# Editing a nanobody against a RelE/ParE family toxin

The target is a bacterial type II toxin-antitoxin system toxin of the RelE/ParE family, possibly one domain of it.

Target sequence: MIGIQWRTKALRQLKKIADQGQREKIFAAVDELRSFPDCRNVKKLKGRDQYRLRVGKWRVIFTKSLEILYIEEVKRRDEHTN

Starting nanobody (VHH, 123 residues): QVQLQESGGGLVQAGGSLRLSCTASGRTSDIATMGWFRQAPGKEREFVATVIIVVGRTDYADSVKGRFTISRDNAKNTVYLQMNSLKPEDTAVYYCAAGRGNYLDRVSEVDYWGQGTQVTVSS

A model of the two together, with the target as the first chain:
Amino acid sequence: MIGIQWRTKALRQLKKIADQGQREKIFAAVDELRSFPDCRNVKKLKGRDQYRLRVGKWRVIFTKSLEILYIEEVKRRDEHTN
Amino acid sequence: QVQLQESGGGLVQAGGSLRLSCTASGRTSDIATMGWFRQAPGKEREFVATVIIVVGRTDYADSVKGRFTISRDNAKNTVYLQMNSLKPEDTAVYYCAAGRGNYLDRVSEVDYWGQGTQVTVSS
Repeated sequence: MIGIQWRTKALRQLKKIADQGQREKIFAAVDELRSFPDCRNVKKLKGRDQYRLRVGKWRVIFTKSLEILYIEEVKRRDEHTN
Repeated sequence: QVQLQESGGGLVQAGGSLRLSCTASGRTSDIATMGWFRQAPGKEREFVATVIIVVGRTDYADSVKGRFTISRDNAKNTVYLQMNSLKPEDTAVYYCAAGRGNYLDRVSEVDYWGQGTQVTVSS
């Protein structure tokens, strides 16, 4: 079974999201990654050893090492800066 | 490094109530989940209750559901275990636990342990 471990940066980013409903949705979507690689809304980032999980307007960046997914970042997509 | 400090243990009669507290200090931003385990004499350490710090979702062992309530105060980096309708079978050392993952219902998932606080329920 795939384990999930949050990096400090990602937890800080999640905590900054003021809306509890959005934090819940992100956390639940990350929990579903236990089925990796059989997961929806996941894309491997070309040229990198990273994956992106889309949750609404949020993106979760994660990596895999052995049987653990490390949650690296939680970012909001800003169309003007990206 | 995270340090966990429990308080609130003691002796209580069956049917009574007790509230445990656990305060985290140090690099508390590393913690995703906190909870409680317990160990009775001669038994393995077992899961009691857990709370996901950033979202507040809770889970409980079947043996304590409806009697115990875990809660959090994120401003104080503290979790509480309200234990009601206590039974002699609840007698154990209660350990605060913390982890970096989504789950904290197995000993193998715990990254940080407290020192433990004794709870004794007399018949």

Numbering runs sequentially along each chain and follows no antibody scheme. All structures and binding effects here are model predictions, not experimental findings.

The site spans a target strand (I4, Q5, W6), loop residue R7, and helical surface from T8 to R34. Target W6, L11, L14 and F27 offer hydrophobic surface among charged residues such as K15, R23, E24 and D31. The nanobody's CDR1 starts beside target T8, L11 and R12, its CDR2 covers the helices around target F27, and its CDR3 reaches from the strand to target D31 and R34.

All edits are to the binder, and each trial is built on and compared with the running best, initially the starting design.

## Trial 1

N102Y with S108E is predicted to be severely damaging. In CDR3, binder N102 rests against target I4 and F27 and hydrogen bonds to target W6 and D31, while binder S108 has no lasting contact. The variant cannot be placed reliably. Tyrosine may be too large for the asparagine's niche, though the two edits are not separated. Both are dropped.

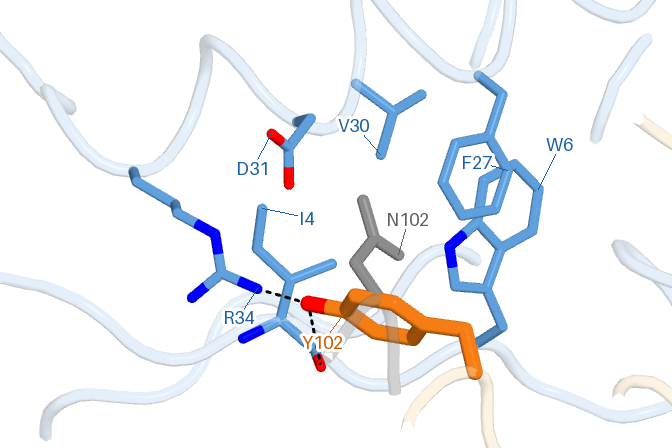
N102Y beside target I4, W6, F27, D31 and R34, with the old side chain gray, the new one orange and target residues blue. Dashes in these pictures mark polar contacts in a single prediction; the text follows the consensus of the predictions, so the two can differ.

## Trial 2

I52Y with V54M is predicted to be tolerated, with no clear gain. Both sit in CDR2. Binder Y52 meets target F27, as the isoleucine does. Binder M54 keeps the valine's contacts with target L14 and K15 and its backbone hydrogen bond to target R23, but loses target F27. Elsewhere, the backbone of binder G56 gains a hydrogen bond to target E24, while binder N102 loses one to target D31. These exchanges may cancel, and the starting design remains the running best.

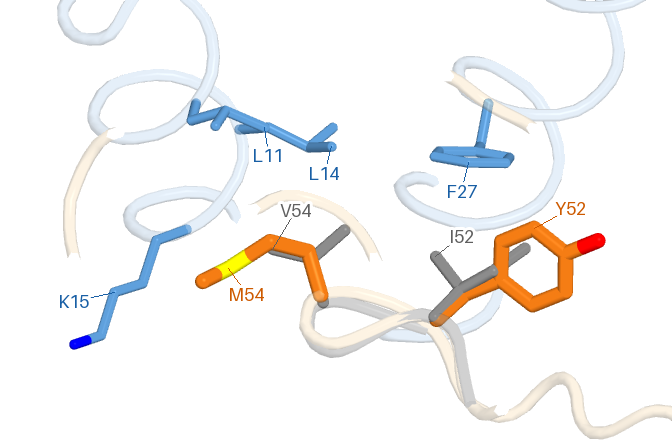
V54M and I52Y with target L11, L14, K15 and F27.

## Trial 3

D30S with D111E comes out ahead in the prediction. In CDR1, binder D30 hydrogen bonds to target T8, whereas the serine only grazes target T8 and L11. Binder position 111, in CDR3, makes no sustained contact as either acid. The backbone bond from binder V54 to target R23 also disappears, so the contacts do not explain the gain. Both edits are carried forward.

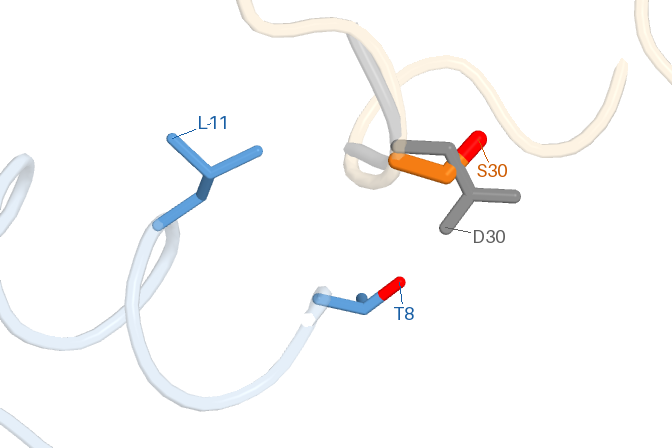
D30S next to target T8 and L11.

## Trial 4

For V55D with Y103V, the predicted effect is strongly negative. Binder V55, in CDR2, lies against target R23, E24 and F27. Binder Y103, in CDR3, both leans on and hydrogen bonds to target D31 and R34. No dependable binding mode emerges for the variant. Aspartate would put negative charge near target E24, and valine lacks tyrosine's reach and hydroxyl, so either could be responsible. Neither is kept.

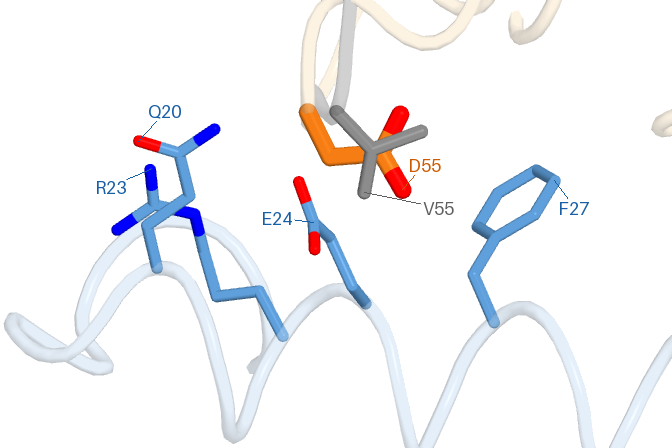
V55D among target Q20, R23, E24 and F27.

## Trial 5

I52V with I53V is predicted to be highly advantageous. Each edit removes one carbon from a CDR2 side chain. Binder V52 still touches target F27, and binder position 53 still has no persistent contact.

The gains appear elsewhere. Binder V54 recovers its backbone bond to target R23, binder R57 forms a salt bridge with target D31, and binder R100 adds a hydrogen bond to the backbone of target W6. The trimmed loop may let the nanobody seat better, but neither edit can be credited alone. The pair joins the running best.

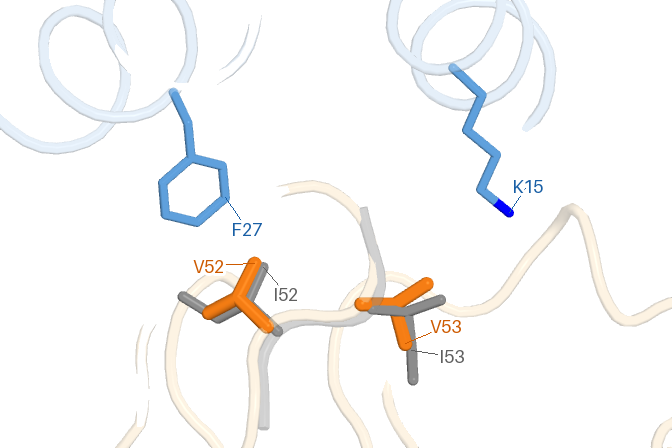
I52V and I53V with target K15 and F27.

## Trial 6

N102V alone falls far behind in the prediction. Binder N102 combines contact with target I4 and F27 with hydrogen bonds to target W6 and D31, and the valine variant has no trustworthy placement. Valine is similar in size but branched and nonpolar, which suggests that this spot needs the amide's shape and bonding. The asparagine stays.

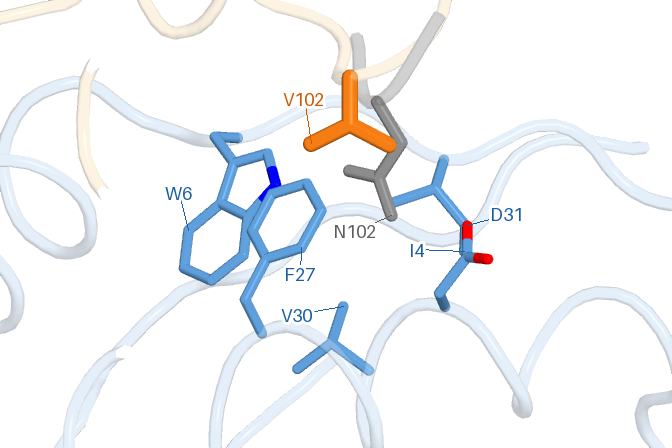
N102V laid onto the earlier design's pose, beside target I4, W6, F27, V30 and D31.

## Trial 7

The predicted effect of V54L is positive. Binder L54 keeps the valine's contacts with target L14 and K15 and the backbone bond to target R23, and also reaches target L11. Binder S29 loses a hydrogen bond to target R12, but leucine probably more than compensates by filling the hydrophobic patch. Shape may matter as well as length, since methionine does not reach target L11 in trial 2. L54 is carried forward.

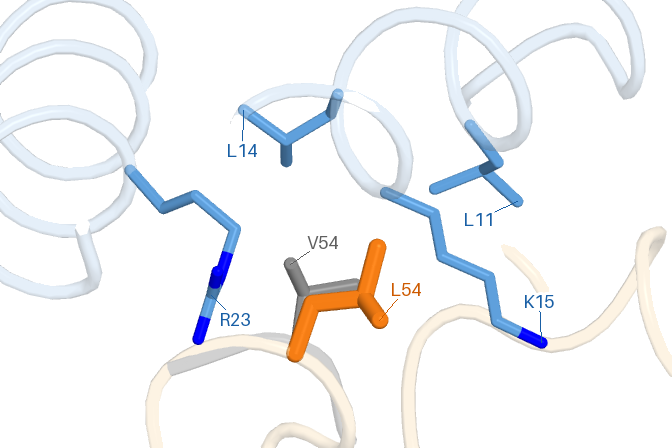
V54L with target L11, L14, K15 and R23.

## Trial 8

N102I is predicted to be very damaging, and the model finds no convincing complex. Isoleucine might seem to suit target I4 and F27, but its side chain cannot replace the hydrogen bonds from binder N102 to target W6 and D31. As with valine, a greasier residue appears to be no substitute. The edit is discarded.

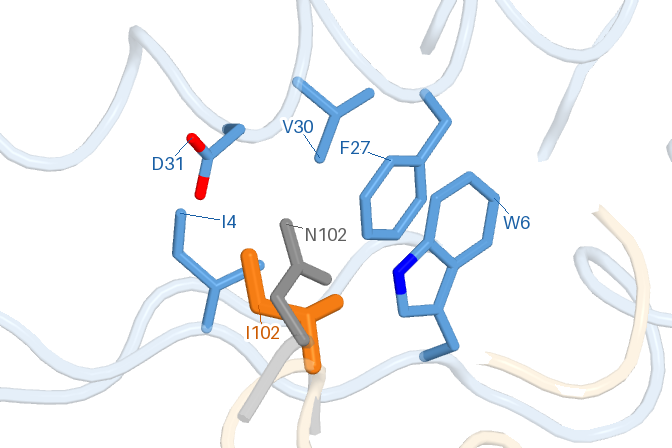
N102I near target I4, W6, F27, V30 and D31.

## Trial 9

S30V with V55L comes out far behind in the prediction. Binder V30 skims target T8 and L11 like the serine, and binder L55 retains the contacts with target R23, E24 and F27.

Binder R100 gains a hydrogen bond to target Q5. However, binder S29 loses contact with target R12, binder L54 loses its backbone bond to target R23, and binder R57 loses its salt bridge to target D31. The longer leucine may displace CDR2, although its effect is not isolated. Both edits are dropped.

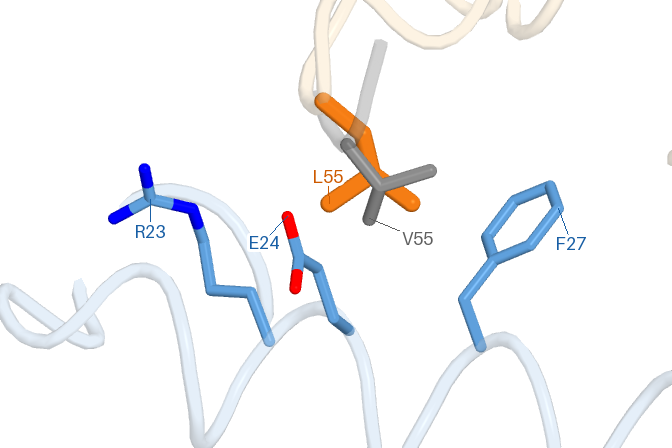
V55L against target R23, E24 and F27.

## Trial 10

R57Y with G101M has a large negative predicted effect. In CDR2, binder Y57 keeps the arginine's contact with target F27 but cannot form its salt bridge with target D31. In CDR3, binder G101 only brushes the target strand, while the methionine presses against target I4 and Q5.

Binder N102 gains a backbone bond with target I4, but the hydrogen bonds from binder R100's side chain to target W6 and from binder Y103 to target R34 are lost. Binder R27 also comes close to target R12, a like charge. The added packing apparently cannot offset these costs, and the running best is unchanged.

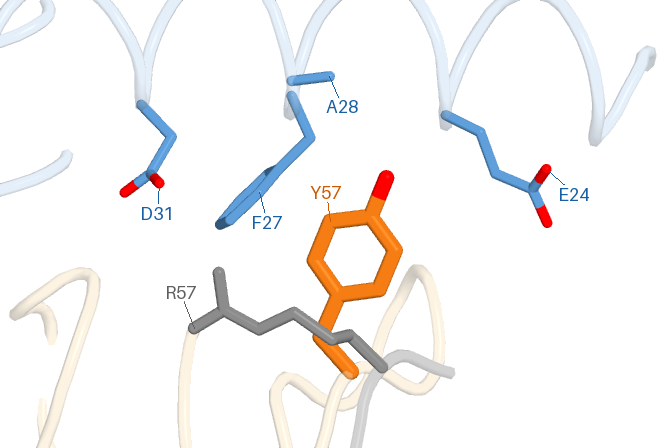
R57Y with target E24, F27, A28 and D31.

## Trial 11

N102T with Y103I is predicted to be heavily damaging. Binder T102 touches target W6 and F27 and still hydrogen bonds to target D31, but gives up the bond to target W6 and the contact with target I4. Binder I103 only touches target R34, losing the tyrosine's hydrogen bonds to it and to target D31. Binder S29 also leaves target R12, and binder R100 loses its side-chain bond to target W6. The thinner polar network is a likely cause, and neither edit is retained.

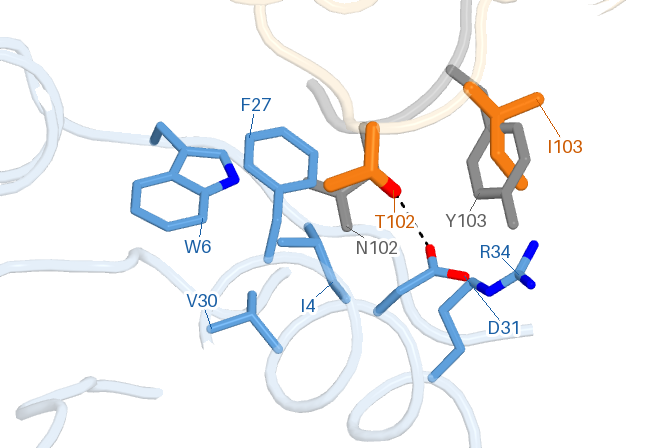
N102T and Y103I with target I4, W6, F27, V30, D31 and R34.

## Trial 12

A32L with V52I lands far behind in the prediction. In CDR1, binder L32 meets target W6 and L11, as the alanine does, and binder I52 still meets target F27.

The changes show up in CDR3. Binder R100 gains a hydrogen bond to target T8 and binder N102 a backbone bond with target I4. Yet binder R100 loses its contact with target Q5 and its side-chain bond to target W6, and binder Y103 no longer leans on target D31. Extra bulk at either edited position may shift the fit. Both smaller residues stay.

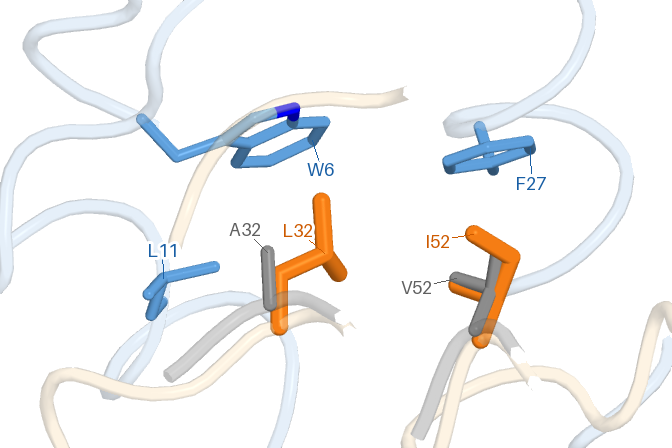
A32L and V52I with target W6, L11 and F27.

## Trial 13

N102V, now tried with binder L54 in place, is again predicted to be severely damaging. No credible arrangement of the complex appears. The improved CDR2 packing does not seem to make up for the hydrogen bonds from binder N102 to target W6 and D31, so the asparagine remains.

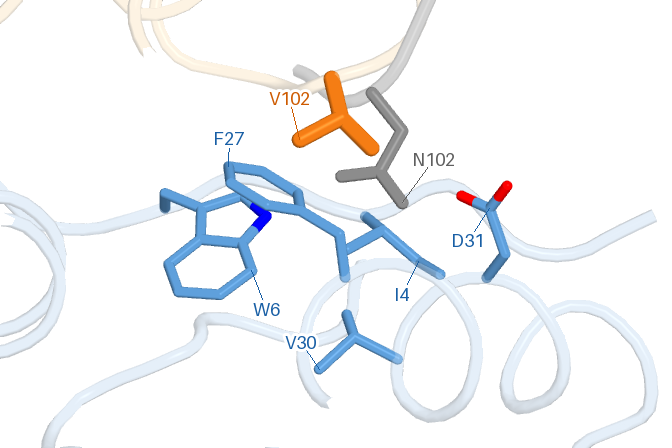
N102V beside target I4, W6, F27, V30 and D31.

## Trial 14

For S30D with E111D, which reverses trial 3, the predicted effect is strongly negative. Binder D30 regains its hydrogen bond to target T8, and binder position 111 still makes no regular contact. Meanwhile, binder S29 loses contact with target R12, and binder R100 with target Q5. An extra hydrogen bond therefore need not improve a design, though the contacts hardly account for so large a drop. S30 and E111 are kept.

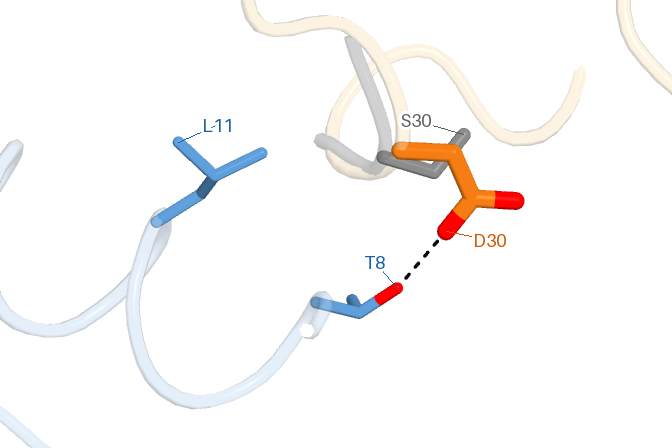
S30D next to target T8 and L11.

## Trial 15

S30T with V55Y is predicted to be highly damaging. Binder T30 stays in light contact with target T8 and L11. Binder Y55 touches target E24 and F27 but loses the valine's contact with target R23. As in trial 9, binder L54 loses its backbone bond to target R23 and binder S29 leaves target R12. Bulk at position 55 may be the problem, but both trials also alter position 30. Neither edit is adopted.

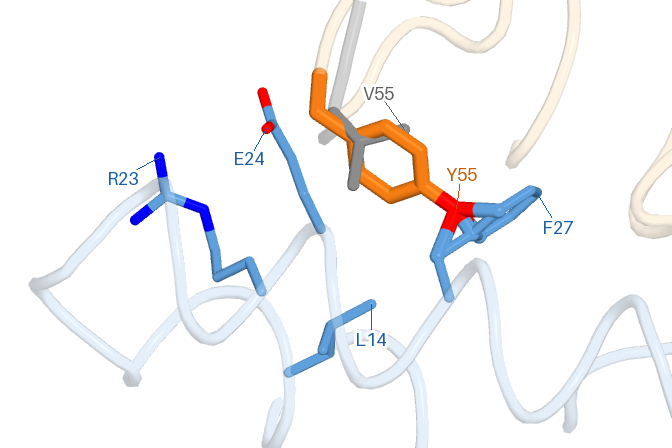
V55Y among target L14, R23, E24 and F27.

## Trial 16

G101P comes out far behind in the prediction. Binder G101 only brushes target I4, Q5 and W6, yet the proline variant cannot be positioned with any certainty. The glycine lies between binder R100 and N102, which both bond to target W6, so its flexibility and small size may let those neighbours line up. It stays.

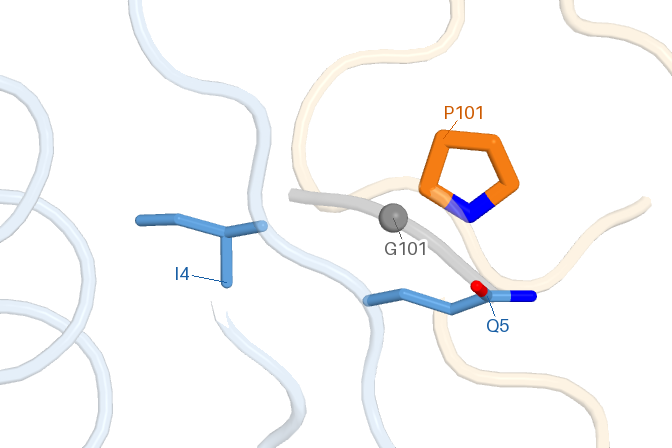
G101P beside target I4 and Q5.

## Trial 17

The predicted effect of S30P with Y103N is sharply negative. Binder P30 grazes target T8 and L11, much like the serine. Binder N103 makes only faint contact with target D31 and R34, in place of the tyrosine's packing and hydrogen bonds. Binder S29 loses target R12, and binder R100 loses target Q5 and its side-chain bond to target W6. Asparagine is polar but probably too short, and proline may contribute by stiffening CDR1. Both are dropped.

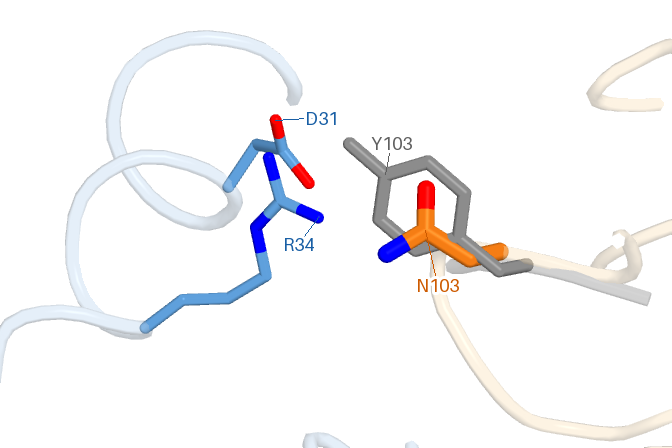
Y103N with target D31 and R34.

## The final design

The best design overall comes from trial 7 and carries D30S, I52V, I53V, V54L and D111E. It comes out far ahead of the start in the prediction, with a confidently modelled interface.

Final sequence: QVQLQESGGGLVQAGGSLRLSCTASGRTSSIATMGWFRQAPGKEREFVATVVVLVGRTDYADSVKGRFTISRDNAKNTVYLQMNSLKPEDTAVYYCAAGRGNYLDRVSEVEYWGQGTQVTVSS

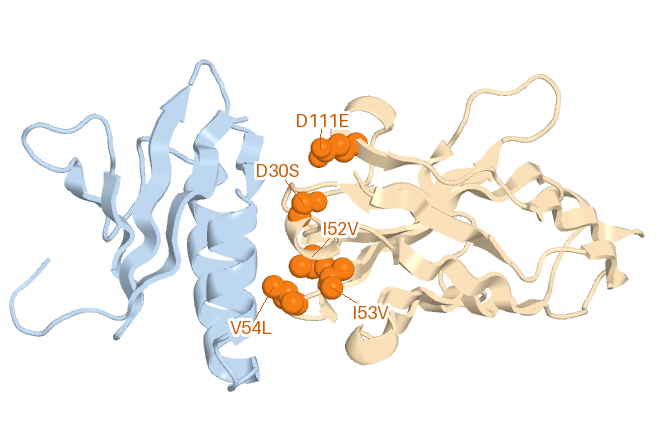
The whole final complex, with the target pale blue, the binder pale orange and side chains that differ from the start as orange spheres.

## What this target wants

The predictions favor a polar CDR3 anchor. Binder N102 bridges target W6 and D31, and even alone, valine or isoleucine there is very damaging. Binder R100 bonds to the backbone of target W6, with a flexible G101 beside it. Binder Y103 supplies a long, hydrogen-bonding aromatic for target D31 and R34, though its replacements are only tested in pairs.

In CDR2, the predictions favor leucine at binder position 54 for target L11, L14 and K15, compact valines at 52, 53 and 55, and a positive R57 that covers target F27 and pairs with target D31. In CDR1, they favor a small A32 against target W6 and L11, and S30 in combination with CDR3's E111. Apart from the leucine, these preferences rest on paired edits.

The predictions argue against nonpolar residues at binder position 102 and proline at 101. Less certainly, they disfavor shortening 103, removing the charge at 57, enlarging 32, and adding bulk or negative charge at 55.